The target is ribosomal protein L6 from the Terrabacteria group.

Target sequence: MSRIGKKPIEIPSGVTIDVKDNLVTVKGPKGEDSQLVSKNLKLEQNDNELNVIASENPTKIENQEHGLFRSLIANMVLGVTEGYQKNSSNRRNRI

Starting nanobody, numbered sequentially along its chain: DVQLVESGGGLVQPGGSLRLSCAASESISSLNRVAWYRQGPGEQRELVAVIMINGAPLYADSVKGRFTISRDNAKNMVYLLMSNLRPEDTAVYYCNRGSAGPWGQGTQVTVSS

A model of the two together, with the target as the first chain:
């Protein structure tokens, strides 16, 4: 299981996420975006977080997908919130 | 809807290089991203590389350091430069916006001695 993929995606206020048949749609103040996520992954949404979930014993390819799609969806959330050109989207919380 | 057409595949030897092209029917400057996927025989289609509207790339670990995705908005083209190719890179390669929409026919890349 990818360590990057295990990190929940925070859903800011003003952003909604819809998941249908592994198609993830995000809507926010700066627009909307959608991405079809690998069927090897499951998506679970809690109120403020979206979790990308891999199988219990993932293959090397599935681990790759887990981290890659988590990063992609996180980029989508920032894109519809702050826009793709805002440098803060590339910084992690320093704490 | 934007139509994306793949080209540039072929037969190469291990260690070789190819550049794949993705031609768009409309301007790509407003597309949030374009991605390359690949599907080997009997395998599921996998995401290989993504280029965002701002030019930022994402890569699958298996191709990081060997493949380079780029976009040329003036030509409505997205490219995948594949270097140091290995037999396991053999697949049909597809470009797509990541939506649930239909896939193109793809372009075959075969890495074999």
């Amino acid at each position: 299981m990818s360590r990057i993929g295990k990190k929940p995606i925070e859903i800011p206020s003003g952003v909604t996420i819809d998941v249908k048949d592994n198609l993830v749609t995000v809507k926010g103040p700066k627009g909307e975006d959608s991405q079809l996520v690998s069927k090897n992954l499951k998506l679970e949404q809690n109120d403020n977080e979206l979790n990308v979930i891999a199988s219990e014993n993932p293959t090397k390819i599935e681990n790759q997908e887990h981290g890659l799609f988590r990063s992609l969806i996180a980029n989508m959330v920032l894109g519809v919130t702050e826009g793709y050109q805002k440098n803060s989207s590339n910084r992690r919380n320093r704490i | 809807d934007v139509q994306l057409v793949e080209s540039g595949g072929g037969l190469v030897q291990p260690g070789g290089s190819l550049r794949l092209s993705c031609a768009a029917s409309e301007s790509i400057s407003s597309l949030n991203r374009v991605a390359w996927y690949r599907q080997g025989p009997g395998e599921q289609r996998e995401l290989v590389a993504v280029i965002m509207i701002n030019g930022a790339p994402l890569y699958a670990d298996s191709v990081k350091g060997r493949f380079t995705i780029s976009r040329d908005n003036a030509k409505n083209m997205v490219y995948l430069l594949m270097s140091n190719l290995r037999p396991e890179d053999t697949a049909v390669y597809y470009c797509n916006r990541g939506s649930a929409g239909p896939w193109g026919q793809g372009t075959q890349v075969t890495v074999s001695s």

Every structure and outcome here comes from prediction rather than measurement.

Q: Binder R33, in CDR1, forms a salt bridge with target D33, hydrogen-bonds to Q35 and the S34 backbone, and touches M76. Binder G98, in CDR3, pairs backbones with target L36. Is R to E at position 33 with G to K at 98 predicted to outperform the starting baseline?

A: No, it underperforms badly, and no reliable complex emerges. Glutamate may repel target D33, and lysine may disturb the backbone pairing.

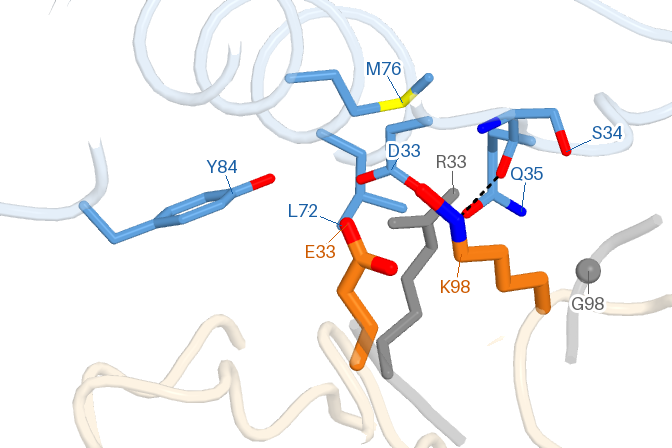
Mutations R33E and G98K near target D33, Q35 and M76, with old side chains gray, new ones orange and target residues blue. Dashes in these pictures mark polar contacts in a single prediction; the text goes by what most predictions agree on, which may be fewer bonds.

Q: Binder N54, in CDR2, rests against target Y84. Would A there, with R to N at position 33, make predicted binding better or worse?

A: Far worse, again without a trustworthy pose. Asparagine may be too short to replace arginine's contacts, and alanine offers Y84 little surface.

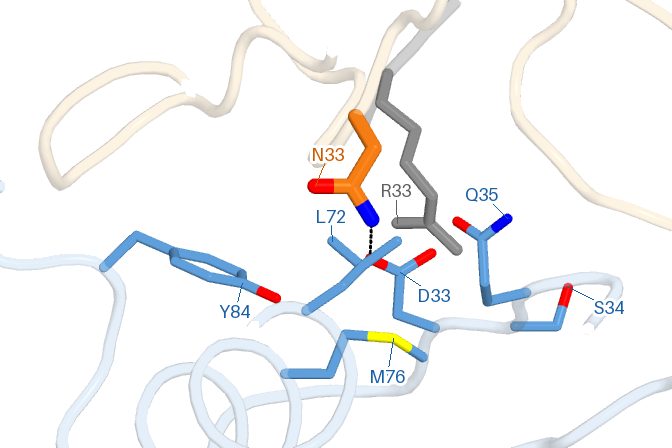
Mutation R33N near target D33, Q35 and M76.

Q: Binder N32 hydrogen-bonds to target D33 and touches Y84, while binder M52 lies on the target helix at L72 and N75. Where does N to H at position 32 with M to T at 52 land in the predictions?

A: Below the baseline. Histidine keeps asparagine's contacts, but threonine only grazes N75, so lost hydrophobic cover of L72 is the likelier cause.

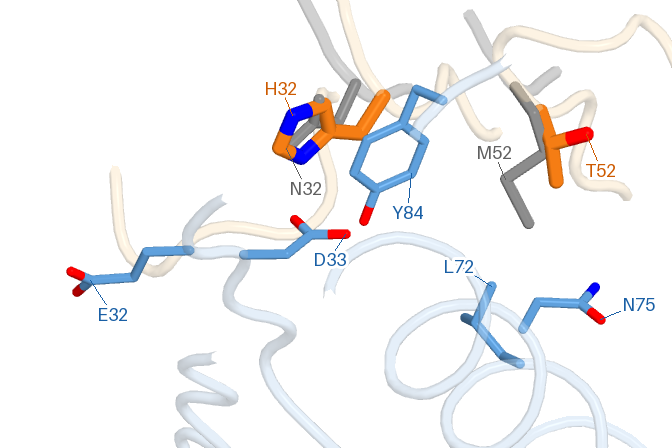
Mutations N32H and M52T near target D33, L72 and N75.

Q: Binder S99 just brushes target L36. After S to T at position 99 and R to Q at 33, does predicted binding go down?

A: Yes, sharply. Glutamine hydrogen-bonds to target D33 and Q35 but gives up the salt bridge, S34 and M76, while threonine skims L23 and S34. Binder S62 also loses a bond to target Q64. Those remaining hydrogen bonds at position 33 may be insufficient without packing.

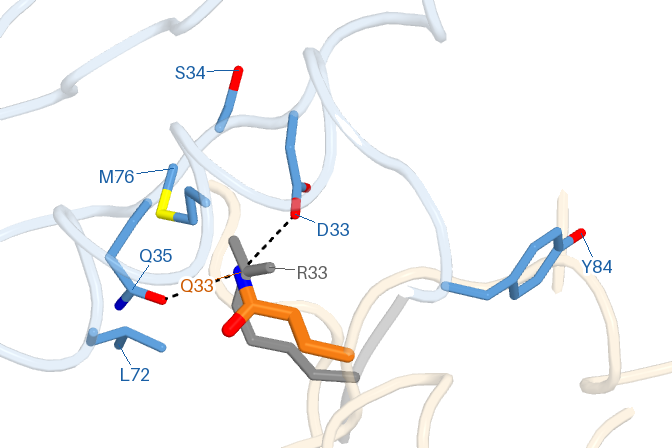
Mutation R33Q near target D33, Q35 and M76.

Q: Binder M52 covers target L72 and N75, and binder A56 has no lasting contact. Does M to F at position 52 with A to I at 56 make the modelled binder less effective?

A: No, more effective, and this variant becomes the baseline. Phenylalanine keeps both contacts and adds target Y84, while isoleucine grazes N87 and binder N32 lets go of target D33. The broad nonpolar ring plausibly helps, though neither mutation is tested alone.

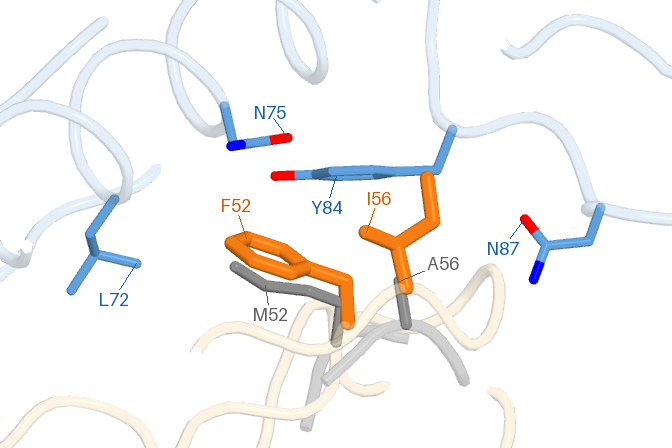
Mutations M52F and A56I near target L72, N75, Y84 and N87.

Q: Binder N32 and F52 both now touch target Y84. Is N to Q at position 32 with F to Y at 52 predicted to outperform the baseline?

A: No, it falls far short. Glutamine scarcely reaches target D33, and tyrosine hydrogen-bonds to N75 but leaves L72 and Y84. A polar bond seems a poor trade for that packing.

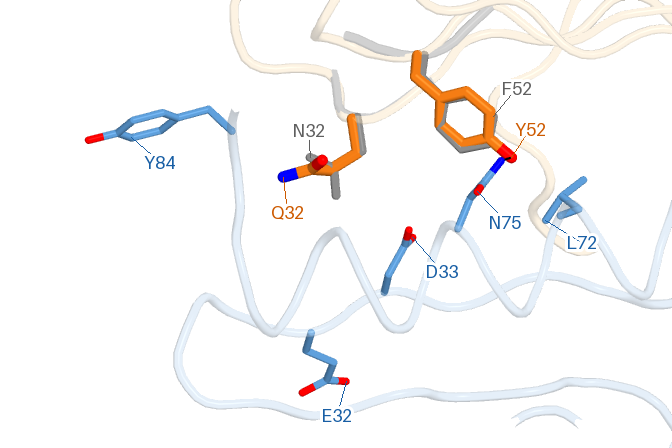
Mutations F52Y and N32Q near target D33, L72, N75 and Y84.

Q: In this baseline, binder N54 touches target Y84 and Q85 and hydrogen-bonds to the Q85 backbone. Would N to S at position 54, with Y replacing the salt-bridging R33, make predicted binding better or worse?

A: Far worse, with no dependable pose to inspect. Tyrosine may be too bulky beside the target strand, or serine too short for Q85.

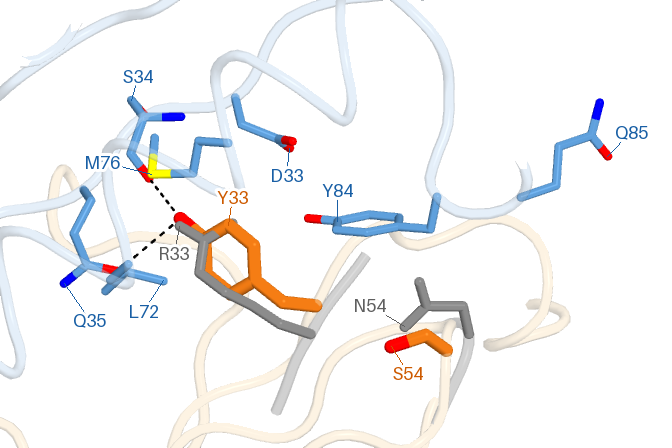
Mutations R33Y and N54S near target D33, Q35, Y84 and Q85.

Q: Binder N32 leans on target Y84. Where does N to F at position 32, alone, land in the predictions?

A: Far below the baseline. The ring touches target D33, G79 and Y84, but binder R33 loses M76, N54 its bond to Q85, and A60 its contact with Q64. In this setting, the ring appears to unsettle other contacts.

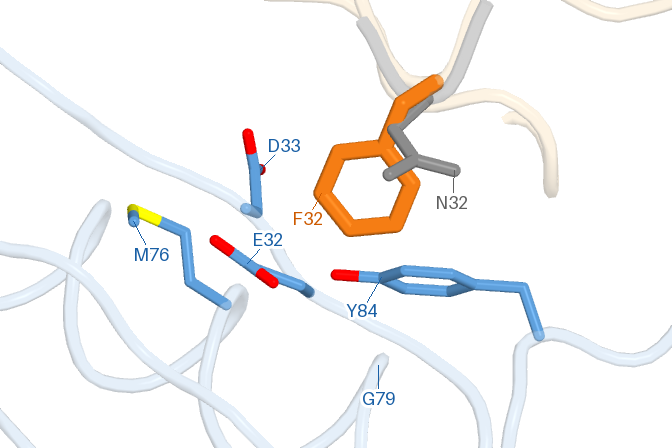
Mutation N32F near target D33, M76, G79 and Y84.

Q: Binder V50, in CDR2, sits against target L72. After V to Y at position 50, does predicted binding go down?

A: Yes, steeply. Tyrosine touches target L68 and L72 and hydrogen-bonds to the L72 backbone, but binder L58 loses L72. The large ring probably crowds a snug patch.

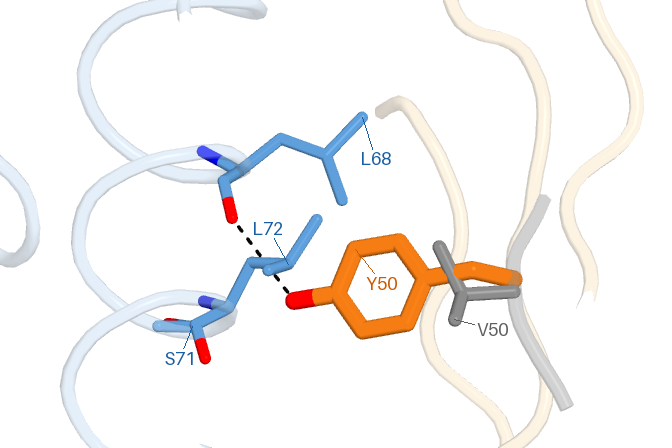
Mutation V50Y near target L68, S71 and L72.

Q: Binder F52 spans target L72, N75 and Y84, and binder N54 bonds to the target's Q85 backbone. Does F to L at position 52 with N to W at 54 make the modelled binder less effective?

A: Yes, less effective. Leucine keeps only N75 and tryptophan only Y84. Reduced cover of L72 and the lost Q85 contacts could both contribute.

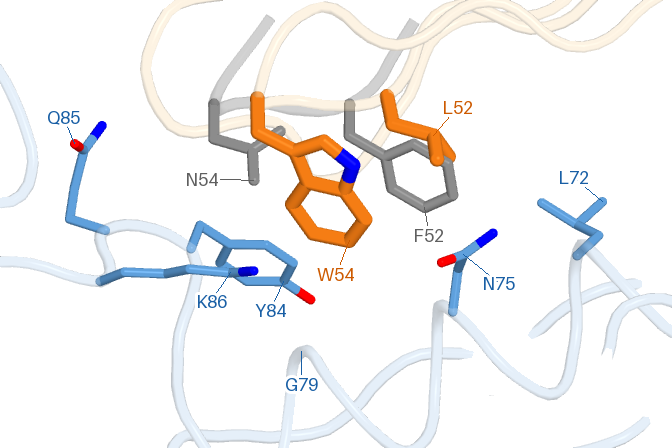
Mutations N54W and F52L near target L72, N75, Y84 and Q85.

Q: Binder L58 rests on target S71 and L72. Is L to M at position 58, with L replacing the Q85-bonding N54, predicted to outperform the baseline?

A: No, it underperforms by a wide margin. Methionine trades target L72 for L68, leucine cannot make the side-chain bond to Q85, and binder F52 loses Y84. Loosened packing around L72 is again a suspect.

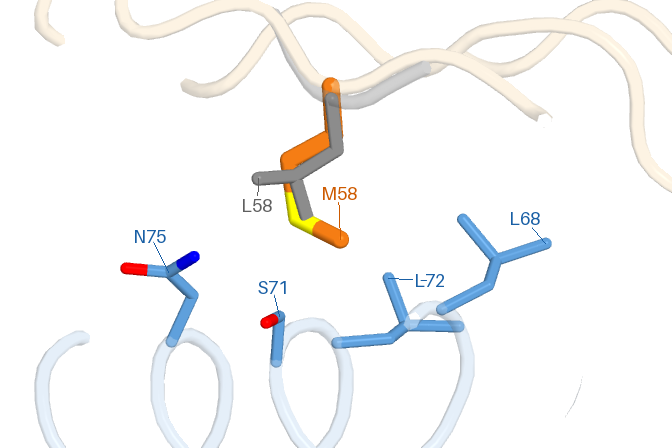
Mutation L58M near target L68, S71 and L72.

Q: Binder I56 grazes target N87, near L58 on the target helix. Would I to E at position 56 with L to W at 58 make predicted binding better or worse?

A: Far worse. Glutamate finds no stable partner, tryptophan moves to target Q64 and L68, and the pose shifts. Binder Y37, L47 and F52 lose target Q35, F69 and N75 respectively, suggesting that tryptophan is too large here.

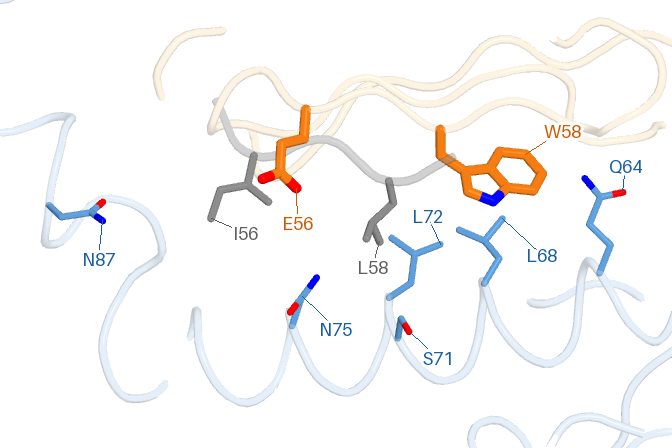
Mutations L58W and I56E near target Q64, L68, L72 and N87.

Q: Binder V50 contacts only target L72. Where does V to L at position 50 land in the predictions?

A: On par, so the baseline stays. Leucine keeps L72, while binder N32 regains target D33 and binder N54 loses its Q85 bond. A modestly larger aliphatic side chain apparently fits.

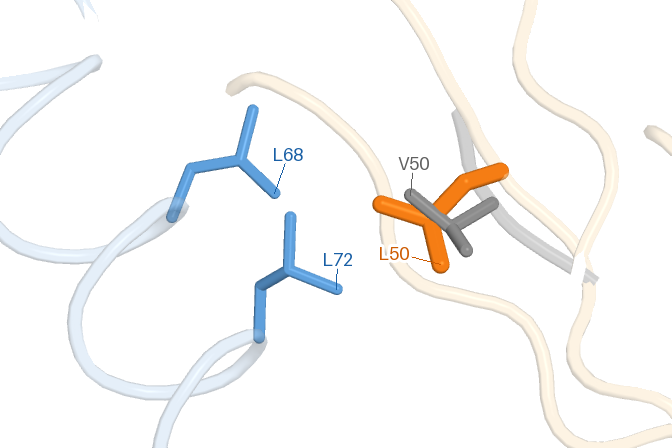
Mutation V50L near target L68 and L72.

Q: Binder R33 holds the target strand, and F52 the helix and Y84. After R to F at position 33 and F to W at 52, does predicted binding go down?

A: Yes, greatly, and the binder docks differently. Both rings gather on target L68 and L72, and position 33 abandons the strand, probably because phenylalanine cannot supply its hydrogen bonds.

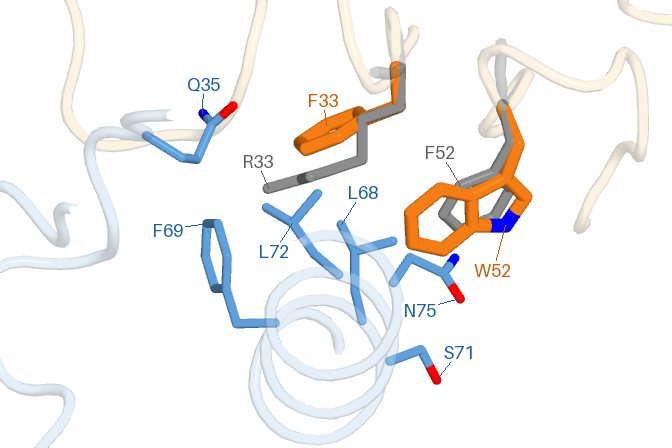
Mutations R33F and F52W near target L68, F69 and L72, with the old binder laid onto the new pose.

Q: Binder R33 engages target D33, S34, Q35 and M76. Does R to H at position 33, alone, make the modelled binder less effective?

A: No, more effective, and it becomes the baseline. Histidine hydrogen-bonds to target D33 and Q35 and packs against D33 and M76. Binder N32 gains a bond to the target's E32 backbone, though binder F52 loses Y84. The salt bridge is dispensable in the model, and a compact ring combining polar bonds with packing seems to suit this spot.

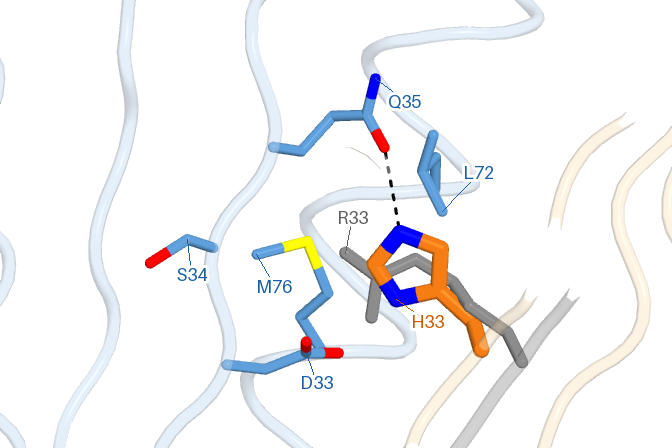
Mutation R33H near target D33, Q35 and M76.

Q: Binder N32 now contacts target E32 and D33, and binder S99 brushes target L36. Is N to F at position 32 with S to G at 99 predicted to outperform the baseline?

A: Yes, it outperforms, and both mutations are kept. Phenylalanine spreads over target G31, E32, D33, G79 and V80. Glycine grazes Q35 and L36, and binder G98 gains a backbone bond to Q35. F32 fared badly beside R33, so histidine may leave it more room, but G99 could also explain the difference.

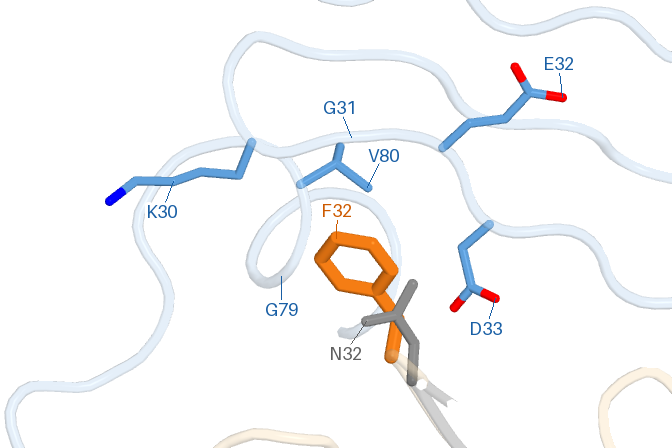
Mutation N32F near target G31, E32, D33, G79 and V80.

The best design carries F32, H33, F52, I56 and G99, and is predicted to bind far better than the start, with a confidently modelled interface.

Final sequence: DVQLVESGGGLVQPGGSLRLSCAASESISSLFHVAWYRQGPGEQRELVAVIFINGIPLYADSVKGRFTISRDNAKNMVYLLMSNLRPEDTAVYYCNRGGAGPWGQGTQVTVSS

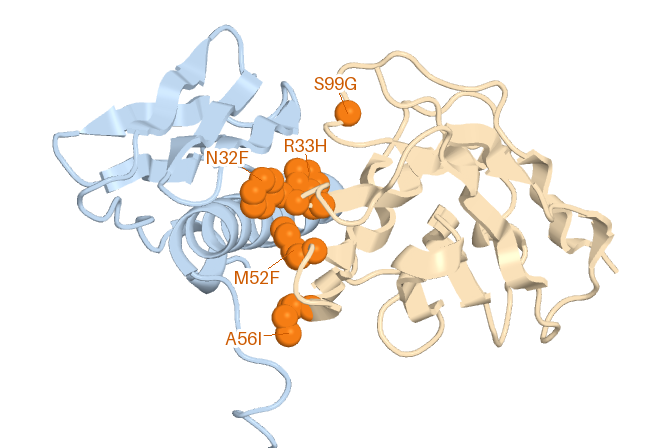
The final complex, with the target pale blue, the binder pale orange and side chains that differ from the start as orange spheres.

The predictions favor a binder that grips the target's strand and neighboring helix together. At the strand, binder position 33 does best with histidine, which bonds to target D33 and Q35 while packing on M76. Binder Y37 also bonds to Q35, and G98 pairs backbones with L36. Phenylalanine at 32 is favored in the company of H33 and G99.

On the helix, the predictions favor well-fitted nonpolar side chains: valine or leucine at binder position 50, phenylalanine at 52 and leucine at 58 around target L72, with binder L47 on L68 and F69. Binder residues 60 to 62 hold target Q64, and asparagine at 54 meets Y84.

Avoid tyrosine at 50 and, more tentatively because they come with other mutations, tryptophan at 52 or 58 and acidic or large aromatic residues at 33. Extra contacts are no guarantee of better predicted binding when they cost a neighbor its hold on the target.